Client: The target is a ferrous iron transporter FeoA-like domain-containing protein, or one domain of it: MKIPLSEVKKGETVKVNCVSCGFGLIKRLSSLGLYNGSDIKVIKNDSRGPLILKVLNSKIAIGRGQARKIIVEK

The starting minibinder is: GKKVEVELTQDDLDLIDEDELLIIIIFDDGDPIAMIFMKMDKEKNIKTLYAYQLKDDKMTKVPVEVVEEKREGDKVNLRLRAEIN

Computed backbone of the complex, before any changes:
């Protein structure tokens, strides 16, 4: 099931599915261990502020408006 | 240049462990245009801060700075600014 990242609840784990391929971003994230099919855990998804994600050994902050455009697979 | 800013409140910072890498991805109309990399110590002092501009499938290091640090007791709020071309 494919949903926007902004709709994933706190504590849920989803898989990366690149929908808007910026080749440079995917390449950079791959060097950090995040590639298509990688697990992302949503650590924070409040009504305010960025989404905070856990990926491998790092945390990633993404603005809510942008998270609506990132499709992940539940 | 163009300046991009992000704010991280105490609620955000509490989720980031000591010496853990935080990657802040900044978008412009759906496109990732910059990344800010940060690590903090136990007291939420910044130990590492650097940024890259993402343009034409290239990453170019750009200046980044703390433009506001508000501390109130144990609560910390940060505002960061990166300068891109």
């Amino acid at each position: 099931m494919k949903i926007p990242l902004s709709e994933v609840k706190k504590g849920e784990t989803v898989k990366v599915n690149c929908v808007s391929c910026g080749f440079g971003l995917i390449k950079r994230l791959s060097s950090l261990g995040l590639y298509n099919g990688s697990d992302i855990k949503v650590i924070k998804n409040d009504s305010r502020g960025p989404l905070i994600l856990k990926v491998l050994n790092s945390k990633i902050a993404i603005g809510r408006g942008q998270a609506r455009k990132i499709i992940v697979e539940k | 240049g163009k300046k991009v800013e992000v704010e991280l409140t105490q609620d955000d910072l509490d989720l980031i462990d000591e010496d853990e890498l935080l990657i802040i991805i900044i978008f412009d109309d759906g496109d990732p245009i910059a990344m800010i990399f940060m690590k903090m110590d136990k007291e939420k002092n910044i130990k590492t801060l650097y940024a890259y501009q993402l343009k034409d499938d290239k990453m170019t290091k750009v200046p980044v700075e703390v433009v506001e640090e508000k501390r109130e007791g144990d609560k910390v709020n940060l505002r960061l600014r990166a300068e891109i071309n």

Where do they meet?

Consultant: Every structure and outcome here is a computed prediction, with nothing measured experimentally. The binder's second strand pairs with the target strand around Lys59, Ile60 and Ala61. Its first helix lies against target Ile43, Lys44, Pro50 and Ile52, while binder Phe27 and Pro32 reach the target's helices.

Client: What happens with p.Leu22Val and p.Phe27Trp together?

Consultant: Binder Leu22 rests on target Lys59 and Ile60, and Phe27 on target Ile62 and Gln66. The design ranks far worse than its parent, meaning the best design so far. It has no reliable pose, and neither replacement can be blamed alone.

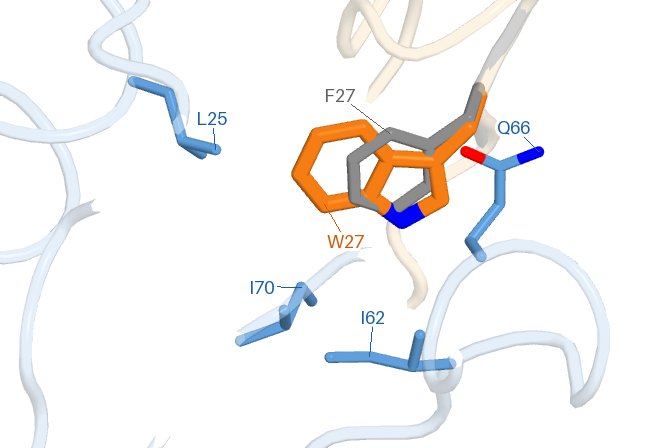
Here p.Phe27Trp is overlaid on the parent's pose near target Leu25, Ile62, Gln66 and Ile70, with the old side chain gray, the new one orange and target residues blue. In every panel, a dashed line is a polar contact in that particular model; the description keeps to bonds found in a majority of the models.

Client: And p.Ile24Met?

Consultant: Binder Ile24 touches target Ala61. A much weaker binder is expected, with no dependable placement. Flexible methionine may support the pairing strand less well than branched isoleucine.

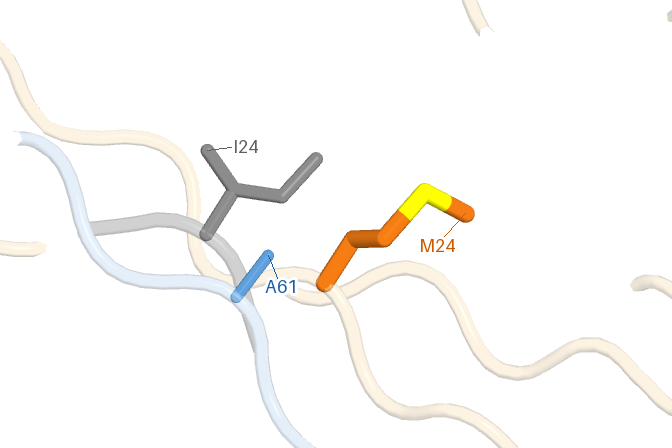
The p.Ile24Met replacement is shown beside target Ala61.

Client: How about p.Leu22Met?

Consultant: This changes the leucine lying on target Lys59 and Ile60, and it ranks far worse. Met22 keeps target Lys59 but trades Ile60 for Ala61, and binder Ile16 loses its contact with that lysine. Leucine's particular shape probably matters here.

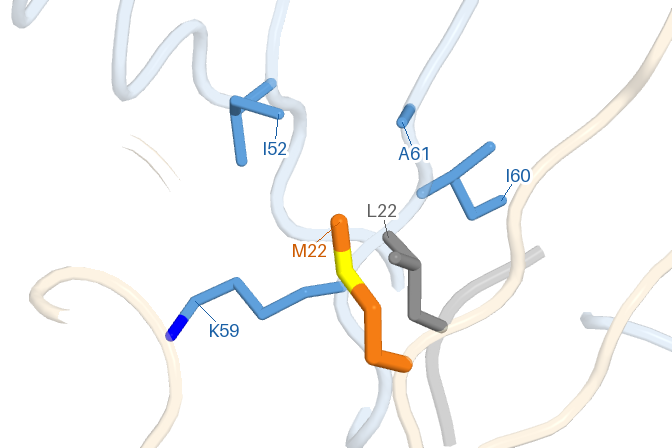
Target Ile52, Lys59, Ile60 and Ala61 surround p.Leu22Met.

Client: What does p.Ile23Trp do?

Consultant: Binder Ile23 contacts target Ile60 and hydrogen-bonds, backbone to backbone, with target Lys59 and Ala61. The design ranks worse. Trp23 retains those bonds but meets target Leu32 instead of Ile60, and binder Leu21 loses its backbone bond to target Lys59. The bulky ring may disturb the fit between the strands.

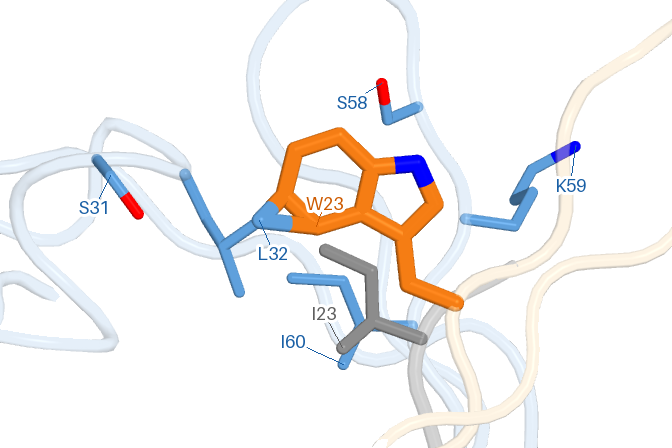
This view shows p.Ile23Trp with target Leu32, Lys59 and Ile60.

Client: And p.Glu20Tyr?

Consultant: Binder Glu20, in a loop, lies against target Lys59 and forms a salt bridge with it. The ranking is far worse, and no trustworthy pose emerges. Losing a negative charge beside lysine is a plausible cause.

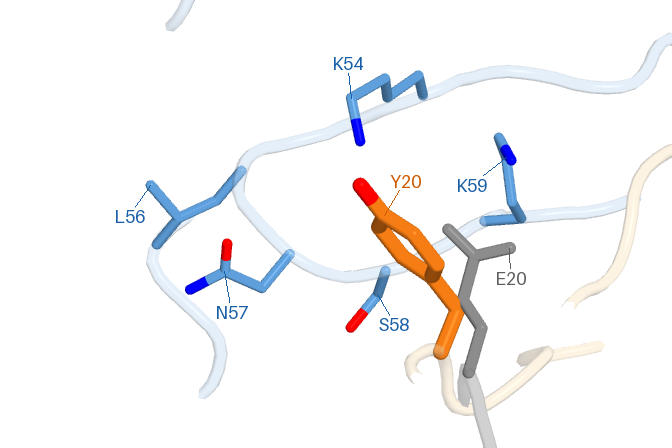
Overlaid on the parent's pose, p.Glu20Tyr appears near target Lys54, Asn57 and Lys59.

Client: What about p.Leu21Tyr, next door?

Consultant: Binder Leu21 makes a backbone hydrogen bond to target Lys59. This design ranks about the same, so the parent stays. Tyr21 only grazes target Ser58 and Lys59, which suggests that neither leucine nor that bond is essential.

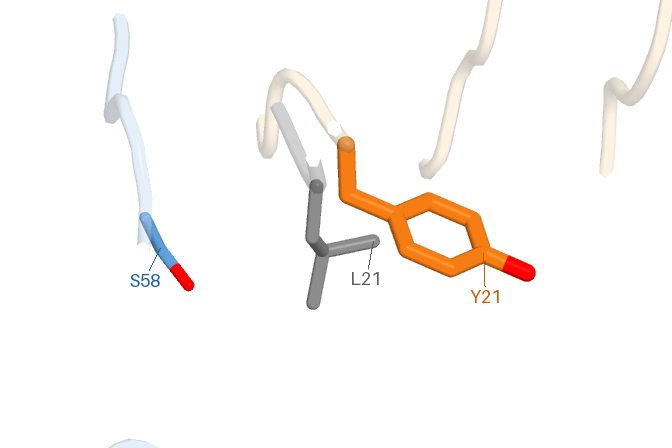
Target Ser58 is drawn beside p.Leu21Tyr.

Client: How do p.Asp12Ser and p.Leu21Ala fare together?

Consultant: Asp12, in the binder's first helix, forms a salt bridge with target Lys44 and touches Pro50, while binder Leu21 bonds to target Lys59. The pair is expected to make a weaker binder. Ser12 meets target Ile52, Ala21 hardly reaches target Lys59, and binder Asp11 now sits near the like-charged target Asp46. Poorer charge pairing could explain it, though neither replacement is isolated.

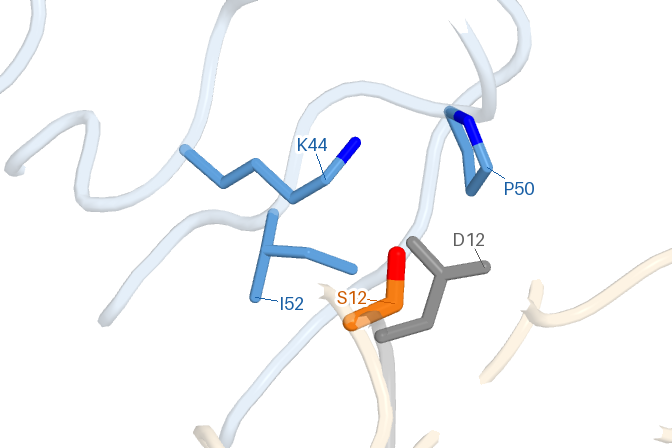
The p.Asp12Ser replacement appears with target Lys44, Pro50 and Ile52.

Client: What about p.Ile25Pro?

Consultant: Binder Ile25, in the pairing strand, touches target Leu25 and Ile60 and bonds to the backbone of target Ala61. The design ranks better and becomes the parent. Pro25 sits against target Ile60 and Ile62 without that bond, and binder Ile24 loses contact with target Ala61. Proline's rigid, nonpolar ring may fit this patch well enough to outweigh those losses.

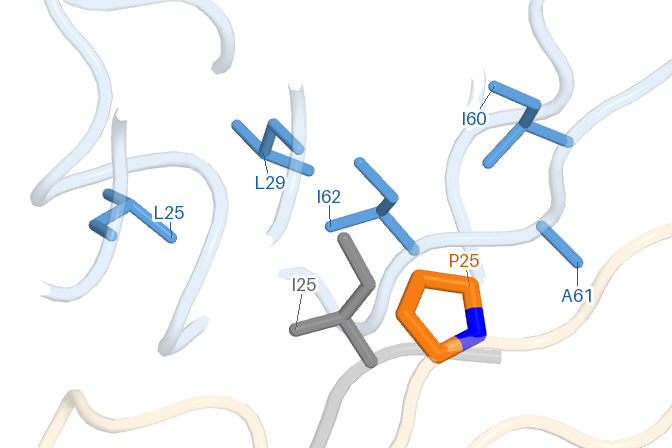
Target Leu25, Leu29, Ile60, Ala61 and Ile62 frame p.Ile25Pro.

Client: And p.Asp11Lys with p.Leu15Val?

Consultant: Both lie in the binder's first helix. Asp11 skims target Lys44, while Leu15 nestles against target Ile43, Lys44 and Ile52, its backbone hydrogen-bonding to target Lys59. A stronger binder is expected, and both replacements join Pro25 in the parent.

Val15 keeps leucine's contacts, and Lys11 only brushes target Lys44 and Asp46. Elsewhere, binder Asp17 gains a salt bridge to target Lys59, and binder Ile23 and Ile24 gain contact with target Ile60 and Ala61, respectively. A smaller side chain may let the helix settle, or removing an acid near target Asp46 may help. The credit cannot be divided.

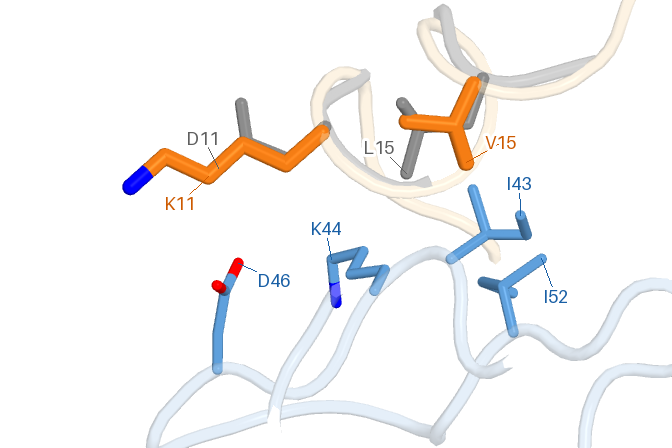
Both p.Leu15Val and p.Asp11Lys are shown with target Ile43, Lys44, Asp46 and Ile52.

Client: What comes of p.Thr9Ser plus p.Asp31Val?

Consultant: Neither Thr9, in a binder loop, nor Asp31, in its third strand, has a lasting target contact. The ranking is essentially unchanged, and neither replacement is kept. The new residues also stay off the target, although binder Ile23 shifts from target Leu32 to Leu29.

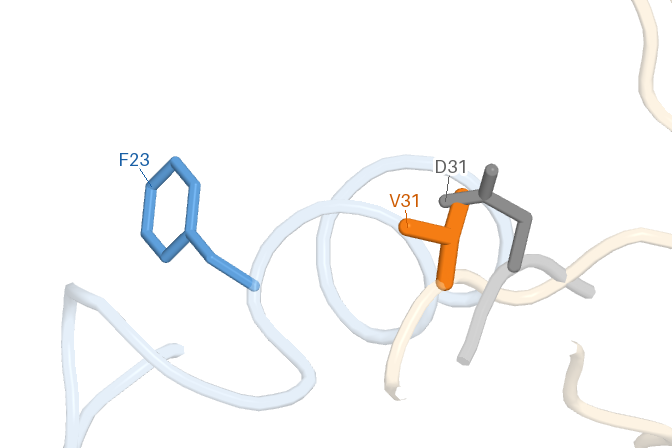
The p.Asp31Val replacement is drawn with target Phe23.

Client: And p.Phe37Arg?

Consultant: Phe37, also in the binder's third strand, makes no consistent contact. The design ranks about level with the parent, which stays. Arg37 just reaches target Leu32, and binder Ile23 loses target Ile60. The position seems peripheral.

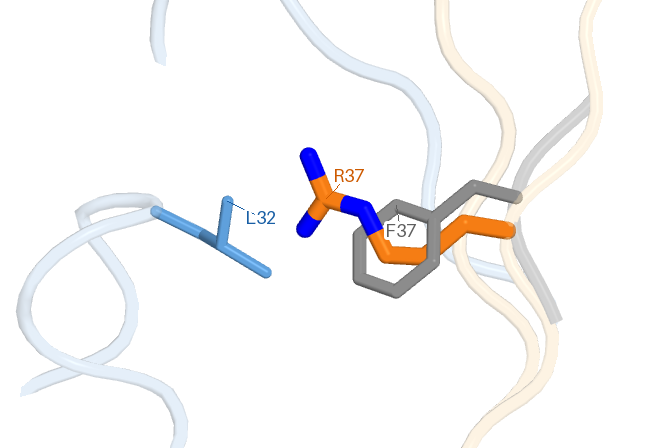
Target Leu32 is shown alongside p.Phe37Arg.

Client: How does p.Asp17Glu do?

Consultant: Binder Asp17 forms a salt bridge from its loop to target Lys59. Predicted binding is about the same, so aspartate remains. The longer Glu17 scarcely meets that lysine, and binder Ile23 loses target Ile60. This bridge appears dispensable.

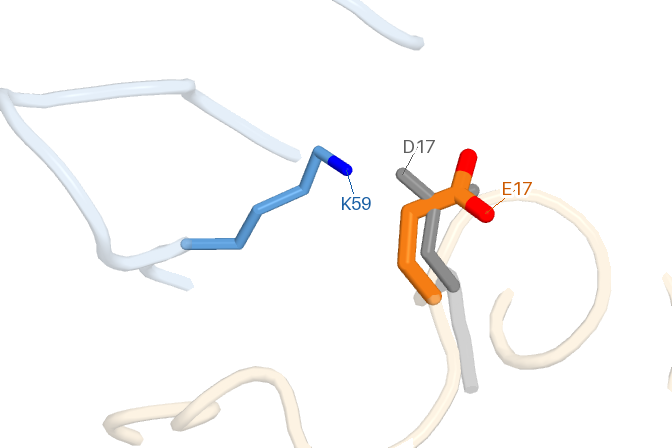
The p.Asp17Glu replacement is seen beside target Lys59.

Client: What if p.Val6Pro accompanies p.Phe37Arg?

Consultant: Val6, in the binder's first strand, lacks a stable target contact, as does Phe37. The design ranks much like the parent and is not carried forward. Neither new residue engages the target. Binder Phe27 gains target Ile62, while binder Ile23, Ile24 and Pro25 lose target Ile60, Ala61 and Ile62, respectively. These shifts don't explain the unchanged ranking.

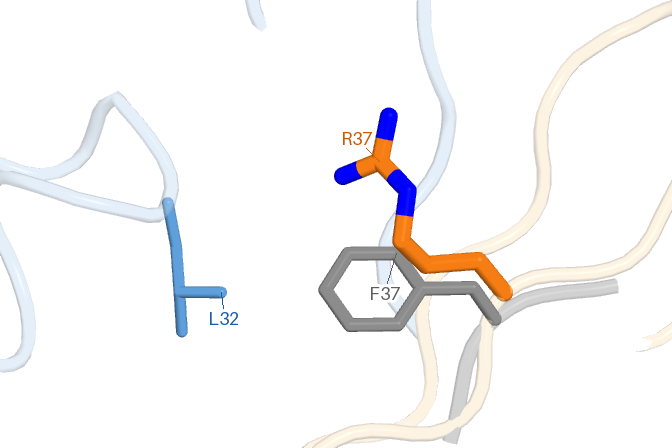
This view shows p.Phe37Arg and target Leu32.

Client: And p.Asp31Val alone?

Consultant: Binder Asp31 has no regular partner on the target. The ranking hardly moves, and the parent stays. Val31 finds no partner either, and binder Pro32 loses target Gly24 at no apparent cost.

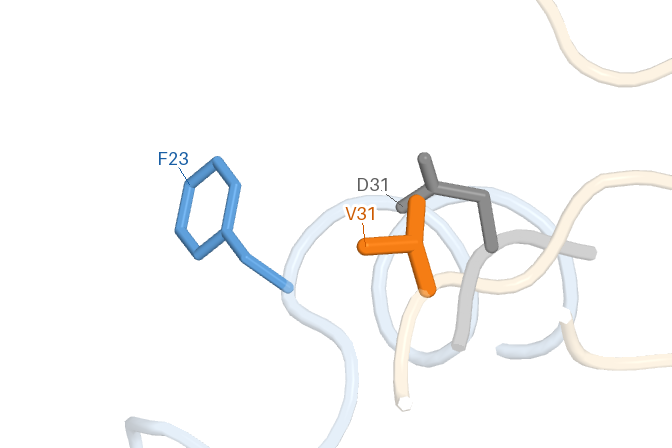
Target Phe23 appears with p.Asp31Val.

Client: What about p.Gln10His with p.Asp31Val?

Consultant: Gln10, in the binder's first helix, has no sustained target contact, and neither does Asp31. Binding is expected to be similar, and neither replacement is adopted. His10 and Val31 also stay out of the interface, which probably accounts for it.

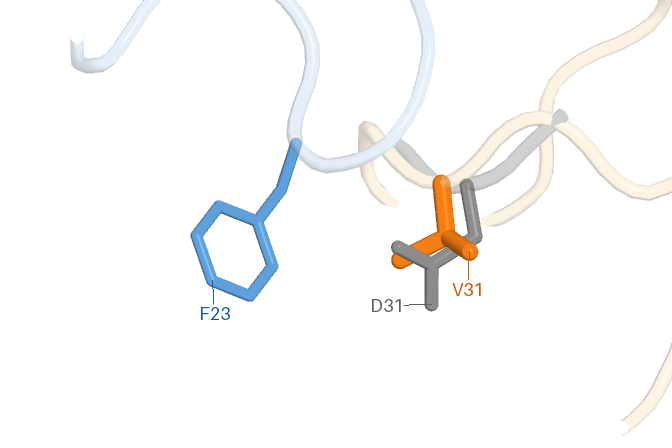
Here p.Asp31Val is pictured with target Phe23.

Client: And p.Glu20Lys?

Consultant: In this parent, binder Glu20 forms salt bridges with target Lys54 and Lys59 and rests against the latter. The design ranks far worse and has no credible pose. Lysine would probably repel those residues, and together with the tyrosine result, this points to a need for negative charge.

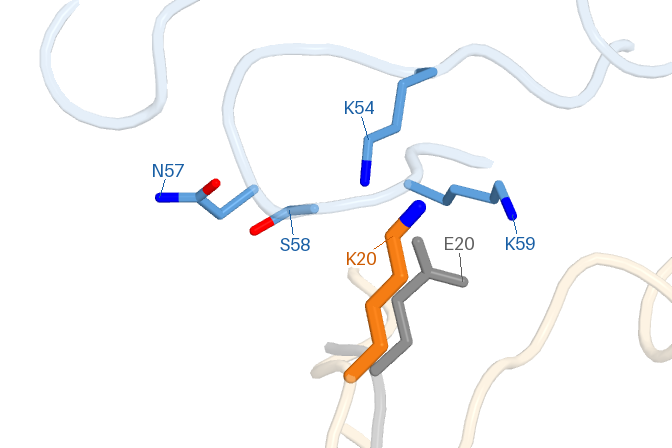
Overlaid on the parent's pose, p.Glu20Lys is shown with target Lys54, Asn57, Ser58 and Lys59.

Client: Which design is best overall?

Consultant: The one carrying p.Asp11Lys, p.Leu15Val and p.Ile25Pro ranks far better than the start, with a confidently predicted interface: GKKVEVELTQKDLDVIDEDELLIIPIFDDGDPIAMIFMKMDKEKNIKTLYAYQLKDDKMTKVPVEVVEEKREGDKVNLRLRAEIN

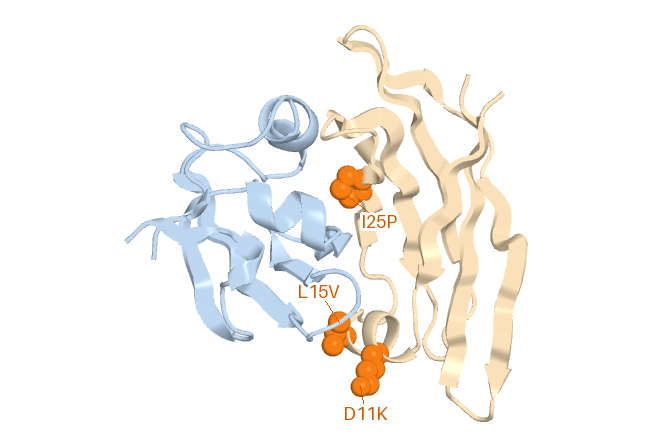
The whole complex has the target pale blue, the binder pale orange and side chains that differ from the start as orange spheres.

Client: So what does this target want from a binder?

Consultant: The predictions favor a strand paired with target Lys59 through Ala61 and carrying closely fitting nonpolar side chains: binder Leu22, Ile23 and Ile24, followed by Pro25 against target Ile60 and Ile62. They favor an acid at binder position 20, facing target Lys54 and Lys59. In the binder's helix, the preferred combination has Lys11, Asp12 pairing with target Lys44, and compact Val15 against target Ile43 and Ile52.

Binder Phe27, Pro32, Met35 and Leu54 cover the target's helices, and binder Asp57 pairs with target Arg28, though none is tested alone. Replacements at binder positions 6, 9, 10, 17, 31 and 37 make little difference, as does tyrosine at 21. The predictions argue against methionine at 22 or 24, tryptophan at 23, and tyrosine or lysine in place of Glu20.